Minibinder variants against a Pseudoxanthomonas phage gp6-like head-tail connector protein

The target is the phage gp6-like head-tail connector protein from Pseudoxanthomas.

Target sequence: MITVVDLRAFVRVIGDDLDDQLVLALTAGRAEAAAYLGRTPDEEVTDEAMGTLYLARSHFDDADADRCRQVGRLLLFPFRVGSGVGGA

Starting binder sequence: SNSKYMLKNGAGLPPKARRRMKKLLRAAIKALQRLLKAVRAAGKSPDLKERARQTEEAIDFHKELLADT

Here is the predicted structure of the unmutated complex.
Amino acid sequence: MITVVDLRAFVRVIGDDLDDQLVLALTAGRAEAAAYLGRTPDEEVTDEAMGTLYLARSHFDDADADRCRQVGRLLLFPFRVGSGVGGA
Amino acid sequence: SNSKYMLKNGAGLPPKARRRMKKLLRAAIKALQRLLKAVRAAGKSPDLKERARQTEEAIDFHKELLADT
Repeated sequence: MITVVDLRAFVRVIGDDLDDQLVLALTAGRAEAAAYLGRTPDEEVTDEAMGTLYLARSHFDDADADRCRQVGRLLLFPFRVGSGVGGA
Repeated sequence: SNSKYMLKNGAGLPPKARRRMKKLLRAAIKALQRLLKAVRAAGKSPDLKERARQTEEAIDFHKELLADT
């Protein structure tokens, strides 16, 4: 399960002065992950949690936003609803 | 946006936060390594080659973050 404390550490912020922004970023990252997956990410599955965390970081860390989004999508891709559609 | 990431490395993080971030970074590296293996096994089309390259770059990026944590 991802928390604001996890995102804060991931972006290397000390203290809780930016927690309002981090909460918004985590909320945005979860929404983006759900849209990408086609379902709510399962944050107990490490790859989905890390992919979601990267998407959340992309909504906070402007300097690395594109890279974070790219990595987040790489981690989440295998879990997308409809990936491998040829068999379904 | 506080000005720069407050830390260039993880030295100022509380010990628990630093340990957890290292765990997360190691887990991300392992996940990306699994993805890279799967992408290479899937084929060598231009799209898959680009995805493999992006995944390799992401692995290197995470190793740098881990070393700085």

All structures and binding changes described here are computed predictions, and none has been checked by experiment.

It seems from the prediction that the variant with L to A at position 7 binds the target about as strongly as the starting design. Neither has a reliable placement on the target, so there are no contacts to compare. The starting design remains the template, meaning the best design so far, from which each variant is made.

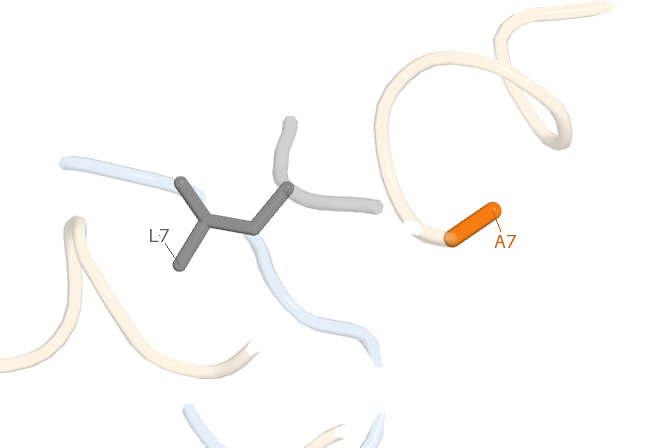
L to A at position 7, with the old binder laid onto the new pose, the old side chain gray and the new one orange; target residues, blue in close-ups, are too distant to appear here. Each close-up shows one of several predicted models, with close polar atoms joined by dashes; the text follows the consensus of the predictions, so the two can differ.

When M to K at position 6 is introduced into the template, predicted binding is left essentially unchanged. A positive charge at this loop position leaves the binder's placement uncertain, and the substitution is dropped.

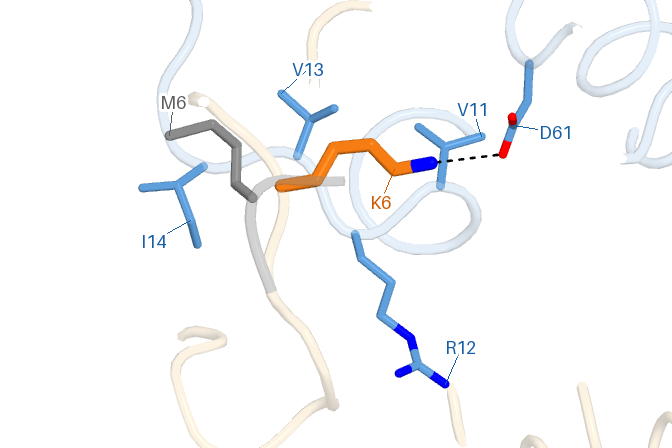
M to K at position 6, beside target V11, R12, V13, I14 and D61.

Flag on M to I at position 6, L to Q at position 7 and V to A at position 39: a predicted affinity gain. The binder now takes up a defined position. In its N-terminal loop, I6 rests against target F60 and D61, while Q7 lies along target R12 and I14 and hydrogen-bonds to R12 through its backbone. Binder A39, in helix 1, has no lasting target contact. The loop substitutions look the likelier cause, but none of the three is isolated. This variant becomes the template.

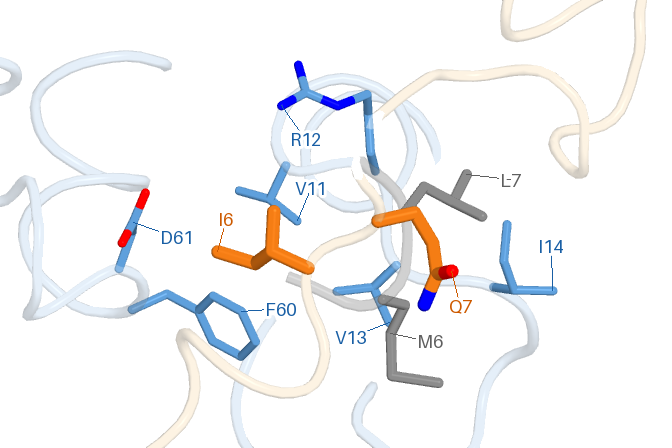
M to I at position 6 and L to Q at position 7, near target R12, I14, F60 and D61, with the old binder laid onto the new pose.

The variant with K to L at position 8 seems, as modelled, to bind less strongly than the template. Binder K8 only grazes target R12. L8 makes a backbone hydrogen bond to that arginine, but binder Q7 loses one of its own, and binder L13 no longer packs there. Binder F61 also leaves target Y54. These losses may outweigh new packing against target A9, V11 and M50.

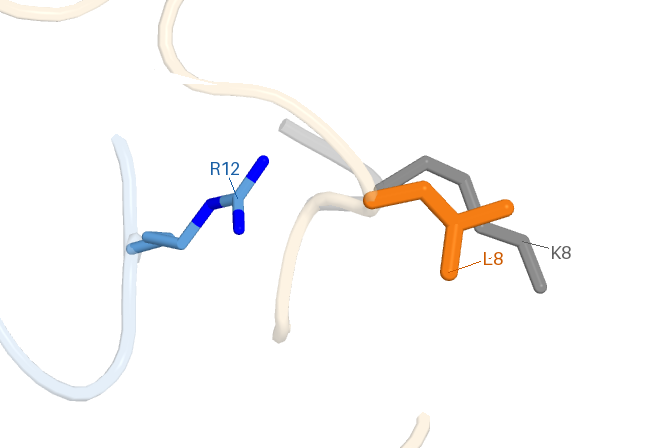
K to L at position 8, beside target R12.

When I to L at position 6, M to K at position 21 and F to Y at position 61 are introduced together, predicted binding is greatly weakened. In the template, I6 touches target F60 and D61, M21 in helix 1 sits on target F10, and F61 in helix 2 meets target Y54, R67 and V71. The variant cannot be placed reliably. A charge facing target F10 is a plausible cost, though any of the three could be responsible.

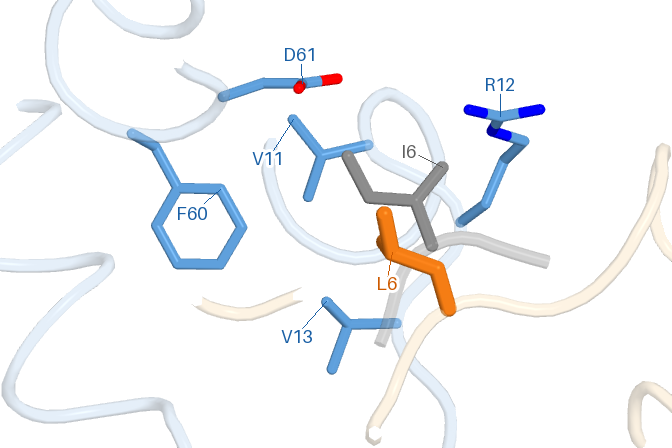
I to L at position 6, among target V11, R12, V13, F60 and D61.

Flag on S to F at position 3: a predicted affinity loss. Binder S3 brushes target D61, D62 and A63, whereas F3 finds no steady partner. The loop rearranges, with binder N2 and Y5 gaining contacts at target I14, D17 and L18. Meanwhile N2 loses its hydrogen bond to target F60, and binder I6 leaves target F60 and D61. A bulky nonpolar ring probably suits this acidic stretch poorly.

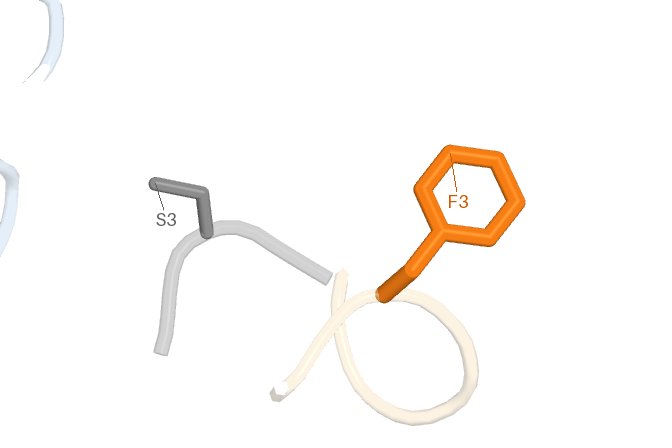
S to F at position 3, with the old binder laid onto the new pose and no target residue near enough to draw.

The variant with L to V at position 13, A to K at position 17 and R to L at position 20 is predicted to bind far less strongly than the template, and its placement becomes uncertain. Template L13 packs against target A9, R12 and I14, A17 skims target V5 and A9, and R20 forms a salt bridge with target D6. Valine has less reach, leucine cannot form the bridge, and lysine brings positive charge near target R8. Each may contribute.

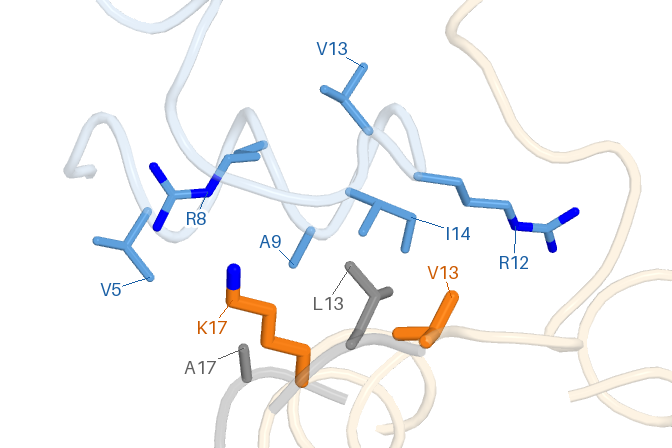
L to V at position 13 and A to K at position 17, near target V5, R8, A9, R12 and I14.

When R to K at position 34 is introduced, computed binding is essentially unchanged. Binder R34, in helix 1, forms a salt bridge with target D47, while the shorter K34 keeps no steady contact. That bridge therefore appears to add little. The template retains R34.

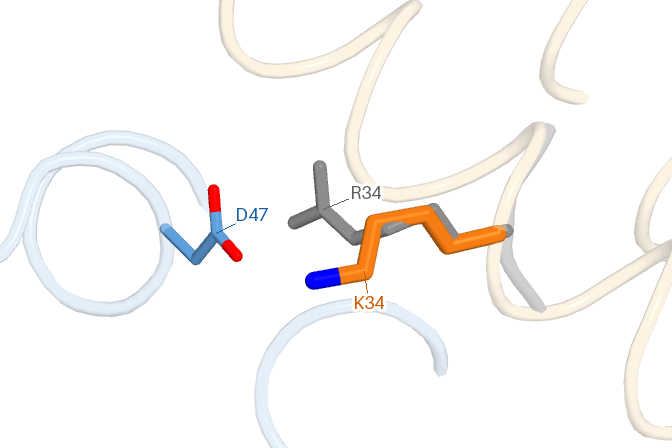
R to K at position 34, beside target D47.

Flag on I to R at position 6: an expected affinity loss. Binder I6 packs against target F60 and D61. R6 touches target V11, V13 and F60, hydrogen-bonds to the V11 backbone and pairs with D61, but it also comes close to the positive charge of target R57. Binder N2 loses its hold on target F60, and binder Q7 loses a hydrogen bond to target R12. Repulsion and a displaced loop may cost more than the new contacts return.

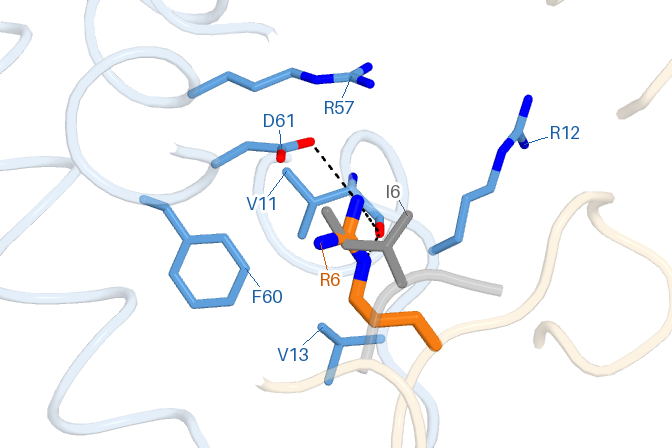
I to R at position 6, among target V11, V13, R57, F60 and D61.

The variant with N to Q at position 2, S to A at position 3 and K to E at position 8 seems, by computation, to bind far less strongly than the template, and it has no dependable pose. Template N2 hydrogen-bonds to target Q21 and the backbone of target F60, and also packs against F60. Binder S3 and K8 make only glancing contacts. The longer glutamine may miss those hydrogen bonds, but positions 3 and 8 are each sensitive to substitution too, so the cause stays open.

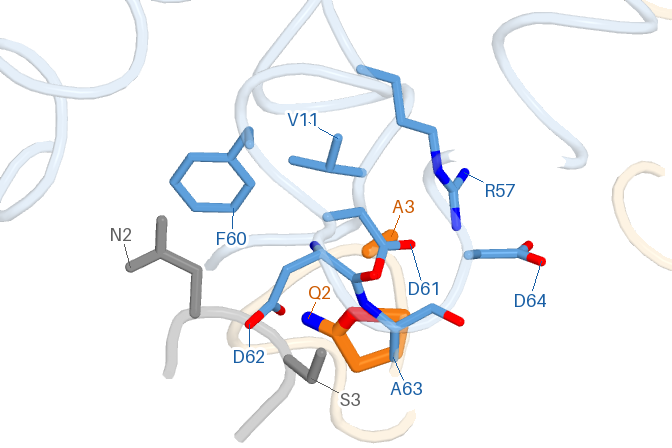
N to Q at position 2 and S to A at position 3, near target F60, D61, D62 and A63, with the variant laid onto the earlier design's pose.

When N to W at position 9, L to I at position 25 and F to W at position 61 are introduced, modelled binding is sharply weakened and no clear placement remains. Template N9 just reaches target R12, L25 lies on target M50, and F61 fits against target Y54, R67 and V71. The tryptophans may be too bulky, or isoleucine may pack differently, and these effects cannot be separated.

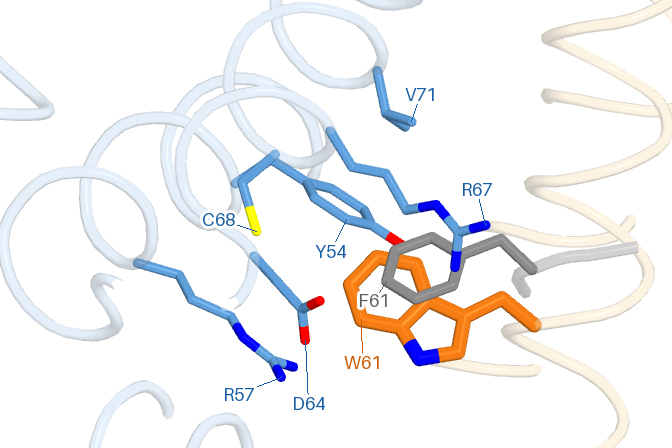
F to W at position 61, among target Y54, R57, D64, R67, C68 and V71.

Flag on A to E at position 17: a large predicted affinity gain. Binder A17 lightly touches target V5 and A9, and E17 lightly touches target R8 and A9. The pose shifts, so binder R20 packs against target V5 and A9 in place of D6, and binder M21 moves from target F10 to A9. Attraction between the glutamate and target R8 is a reasonable inference, although no salt bridge appears and the contacts alone do not explain so large a gain. This variant becomes the template.

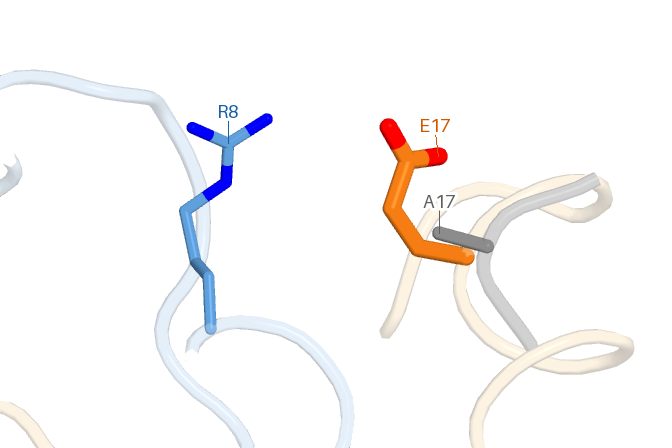
A to E at position 17, beside target R8, with the old binder laid onto the new pose.

The variant with S to P at position 1, R to Y at position 51 and Q to E at position 54 is expected to bind far less strongly than the template. Binder position 1 grazes target D62 either way. In helix 2, R51 packs against target L74 and F77, while Y51 keeps only L74. Binder Q54 skims target Q70 and L74, whereas E54 packs against Q70 and hydrogen-bonds to it. These modest differences do not account for the size of the loss.

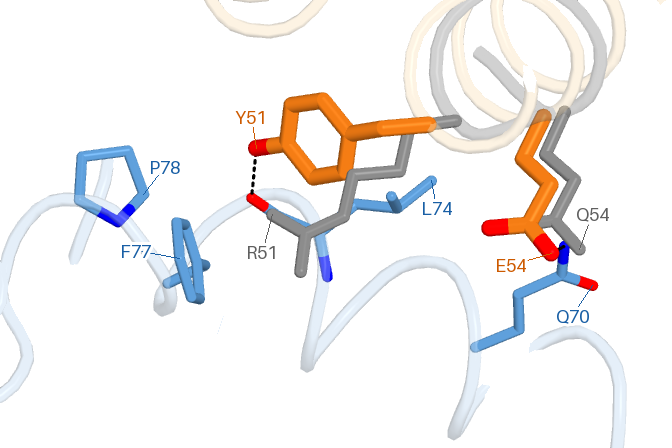
R to Y at position 51 and Q to E at position 54, near target Q70, L74, F77 and P78.

When Q to A at position 7 is introduced, predicted binding is greatly weakened and the binder loses its defined position. Binder Q7 hydrogen-bonds to target R12 through backbone atoms, which alanine also has. The loss therefore suggests that the glutamine side chain matters, probably by lying against target R12 and I14 and holding the backbone where those bonds can form.

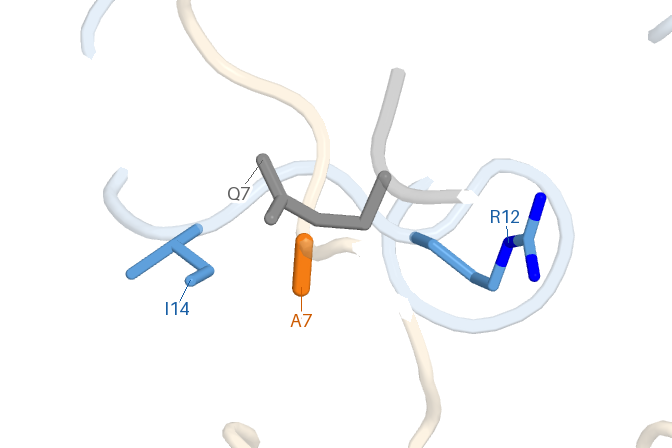
Q to A at position 7, beside target R12 and I14.

Flag on H to S at position 62: a large computed affinity gain. Binder H62, in helix 2, both packs against target Y54 and hydrogen-bonds to it, while S62 keeps just the hydrogen bond. Binder L13, E17 and M21 gain packing against target A9, V5 and D6 respectively, while binder R20 leaves target V5 and A9, and M21 leaves target R12. The smaller polar side chain may let the binder settle more comfortably while still satisfying the tyrosine. This variant becomes the template.

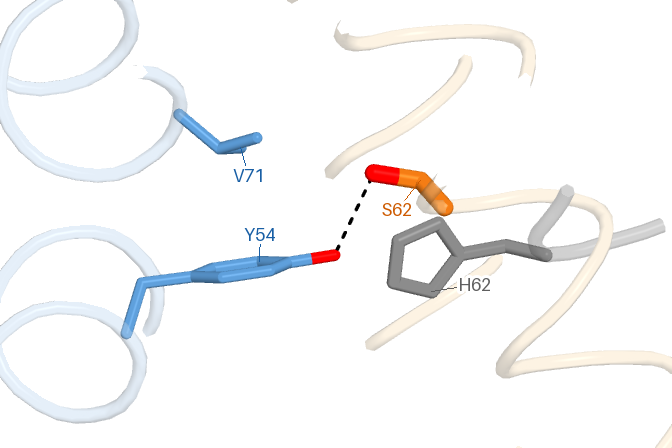
H to S at position 62, beside target Y54 and V71.

The variant with I to F at position 6, L to I at position 24 and R to M at position 34 seems in the model to bind far less strongly than the template. Binder F6 keeps the contact with target D61 but loses target F60, and binder N2 lets go of target Q21 and F60. Binder position 24 trades target M50 for D6, F10 and L53, and M34 gives up the salt bridge to target D47. Since lysine at position 34 loses that bridge without evident cost, the disturbed loop or repacked helix is the likelier cause.

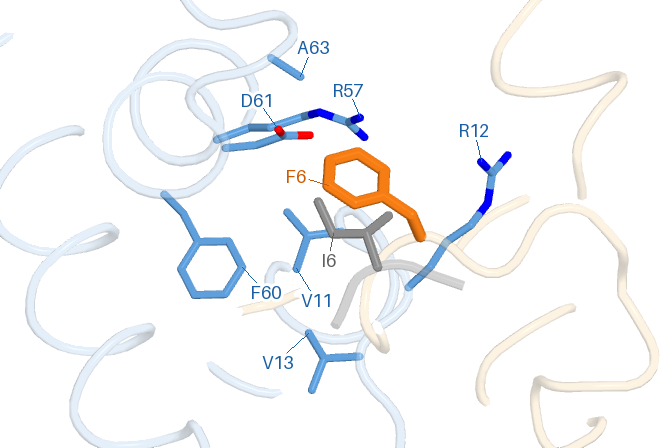
I to F at position 6, among target V11, R12, V13, R57, F60 and D61.

When A to K at position 31 is introduced, predicted binding stays about the same. Binder A31, in helix 1, hardly reaches target D47 and L75, while K31 packs against both and forms a salt bridge with D47. However, binder R34 loses its own bridge to D47, and binder L32 leaves target L74. The gains and losses appear to cancel, and the template keeps A31.

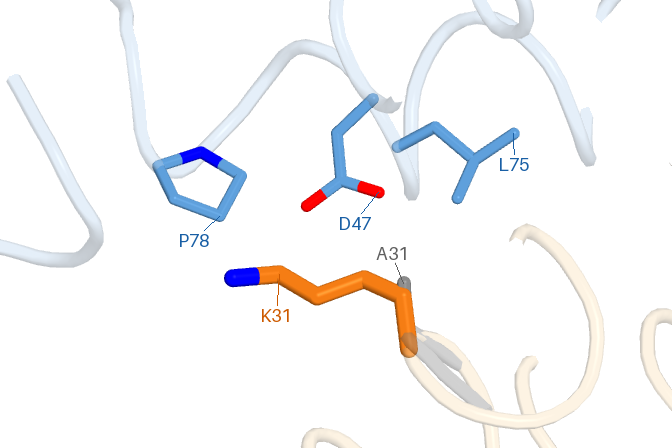
A to K at position 31, near target D47, L75 and P78.

The best design overall carries M to I at position 6, L to Q at position 7, A to E at position 17, V to A at position 39 and H to S at position 62. It is predicted to bind far more strongly than the starting design, with a confidently modelled interface.

Final binder sequence: SNSKYIQKNGAGLPPKERRRMKKLLRAAIKALQRLLKAARAAGKSPDLKERARQTEEAIDFSKELLADT

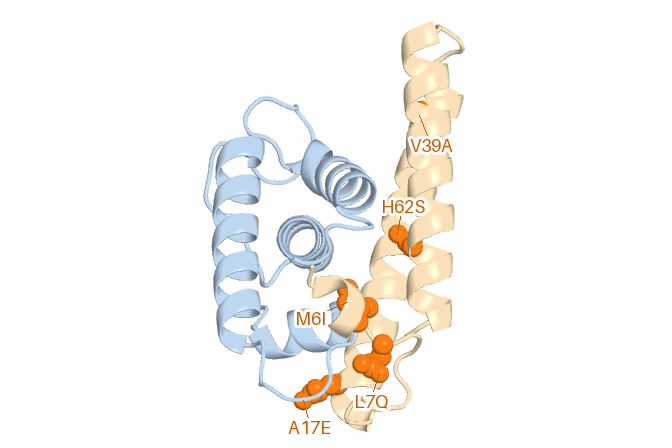
The whole final complex, with the target pale blue, the binder pale orange and the side chains that differ from the start as orange spheres.

The predictions favor a binder whose N-terminal loop holds two target loops at once. Binder N2 supplies hydrogen bonds to target Q21 and F60, I6 a medium-sized nonpolar side chain against target F60 and D61, and Q7 and L13 enough length to cover target R12 and I14. On helix 1, they favor an acidic residue at position 17, near target R8. The model also pairs binder R20 with target D6 and lays the nonpolar M21, L24, L25, A28 and L32 across target F10, M50, V71, L74 and L75. On helix 2, they favor a small hydrogen-bonding residue at position 62 facing target Y54, with the hydrophobic F61 and L65 alongside and binder E64 paired with target R67. Of these binder positions, only 6, 7, 17 and 62 are tested singly.

The predictions argue against phenylalanine at binder position 3, arginine at 6, alanine at 7 and leucine at 8, each of which disturbs the loop's contacts. A salt bridge to target D47 appears optional, and new contacts do not seem to pay when they loosen the loop's hold on target R12 or F60.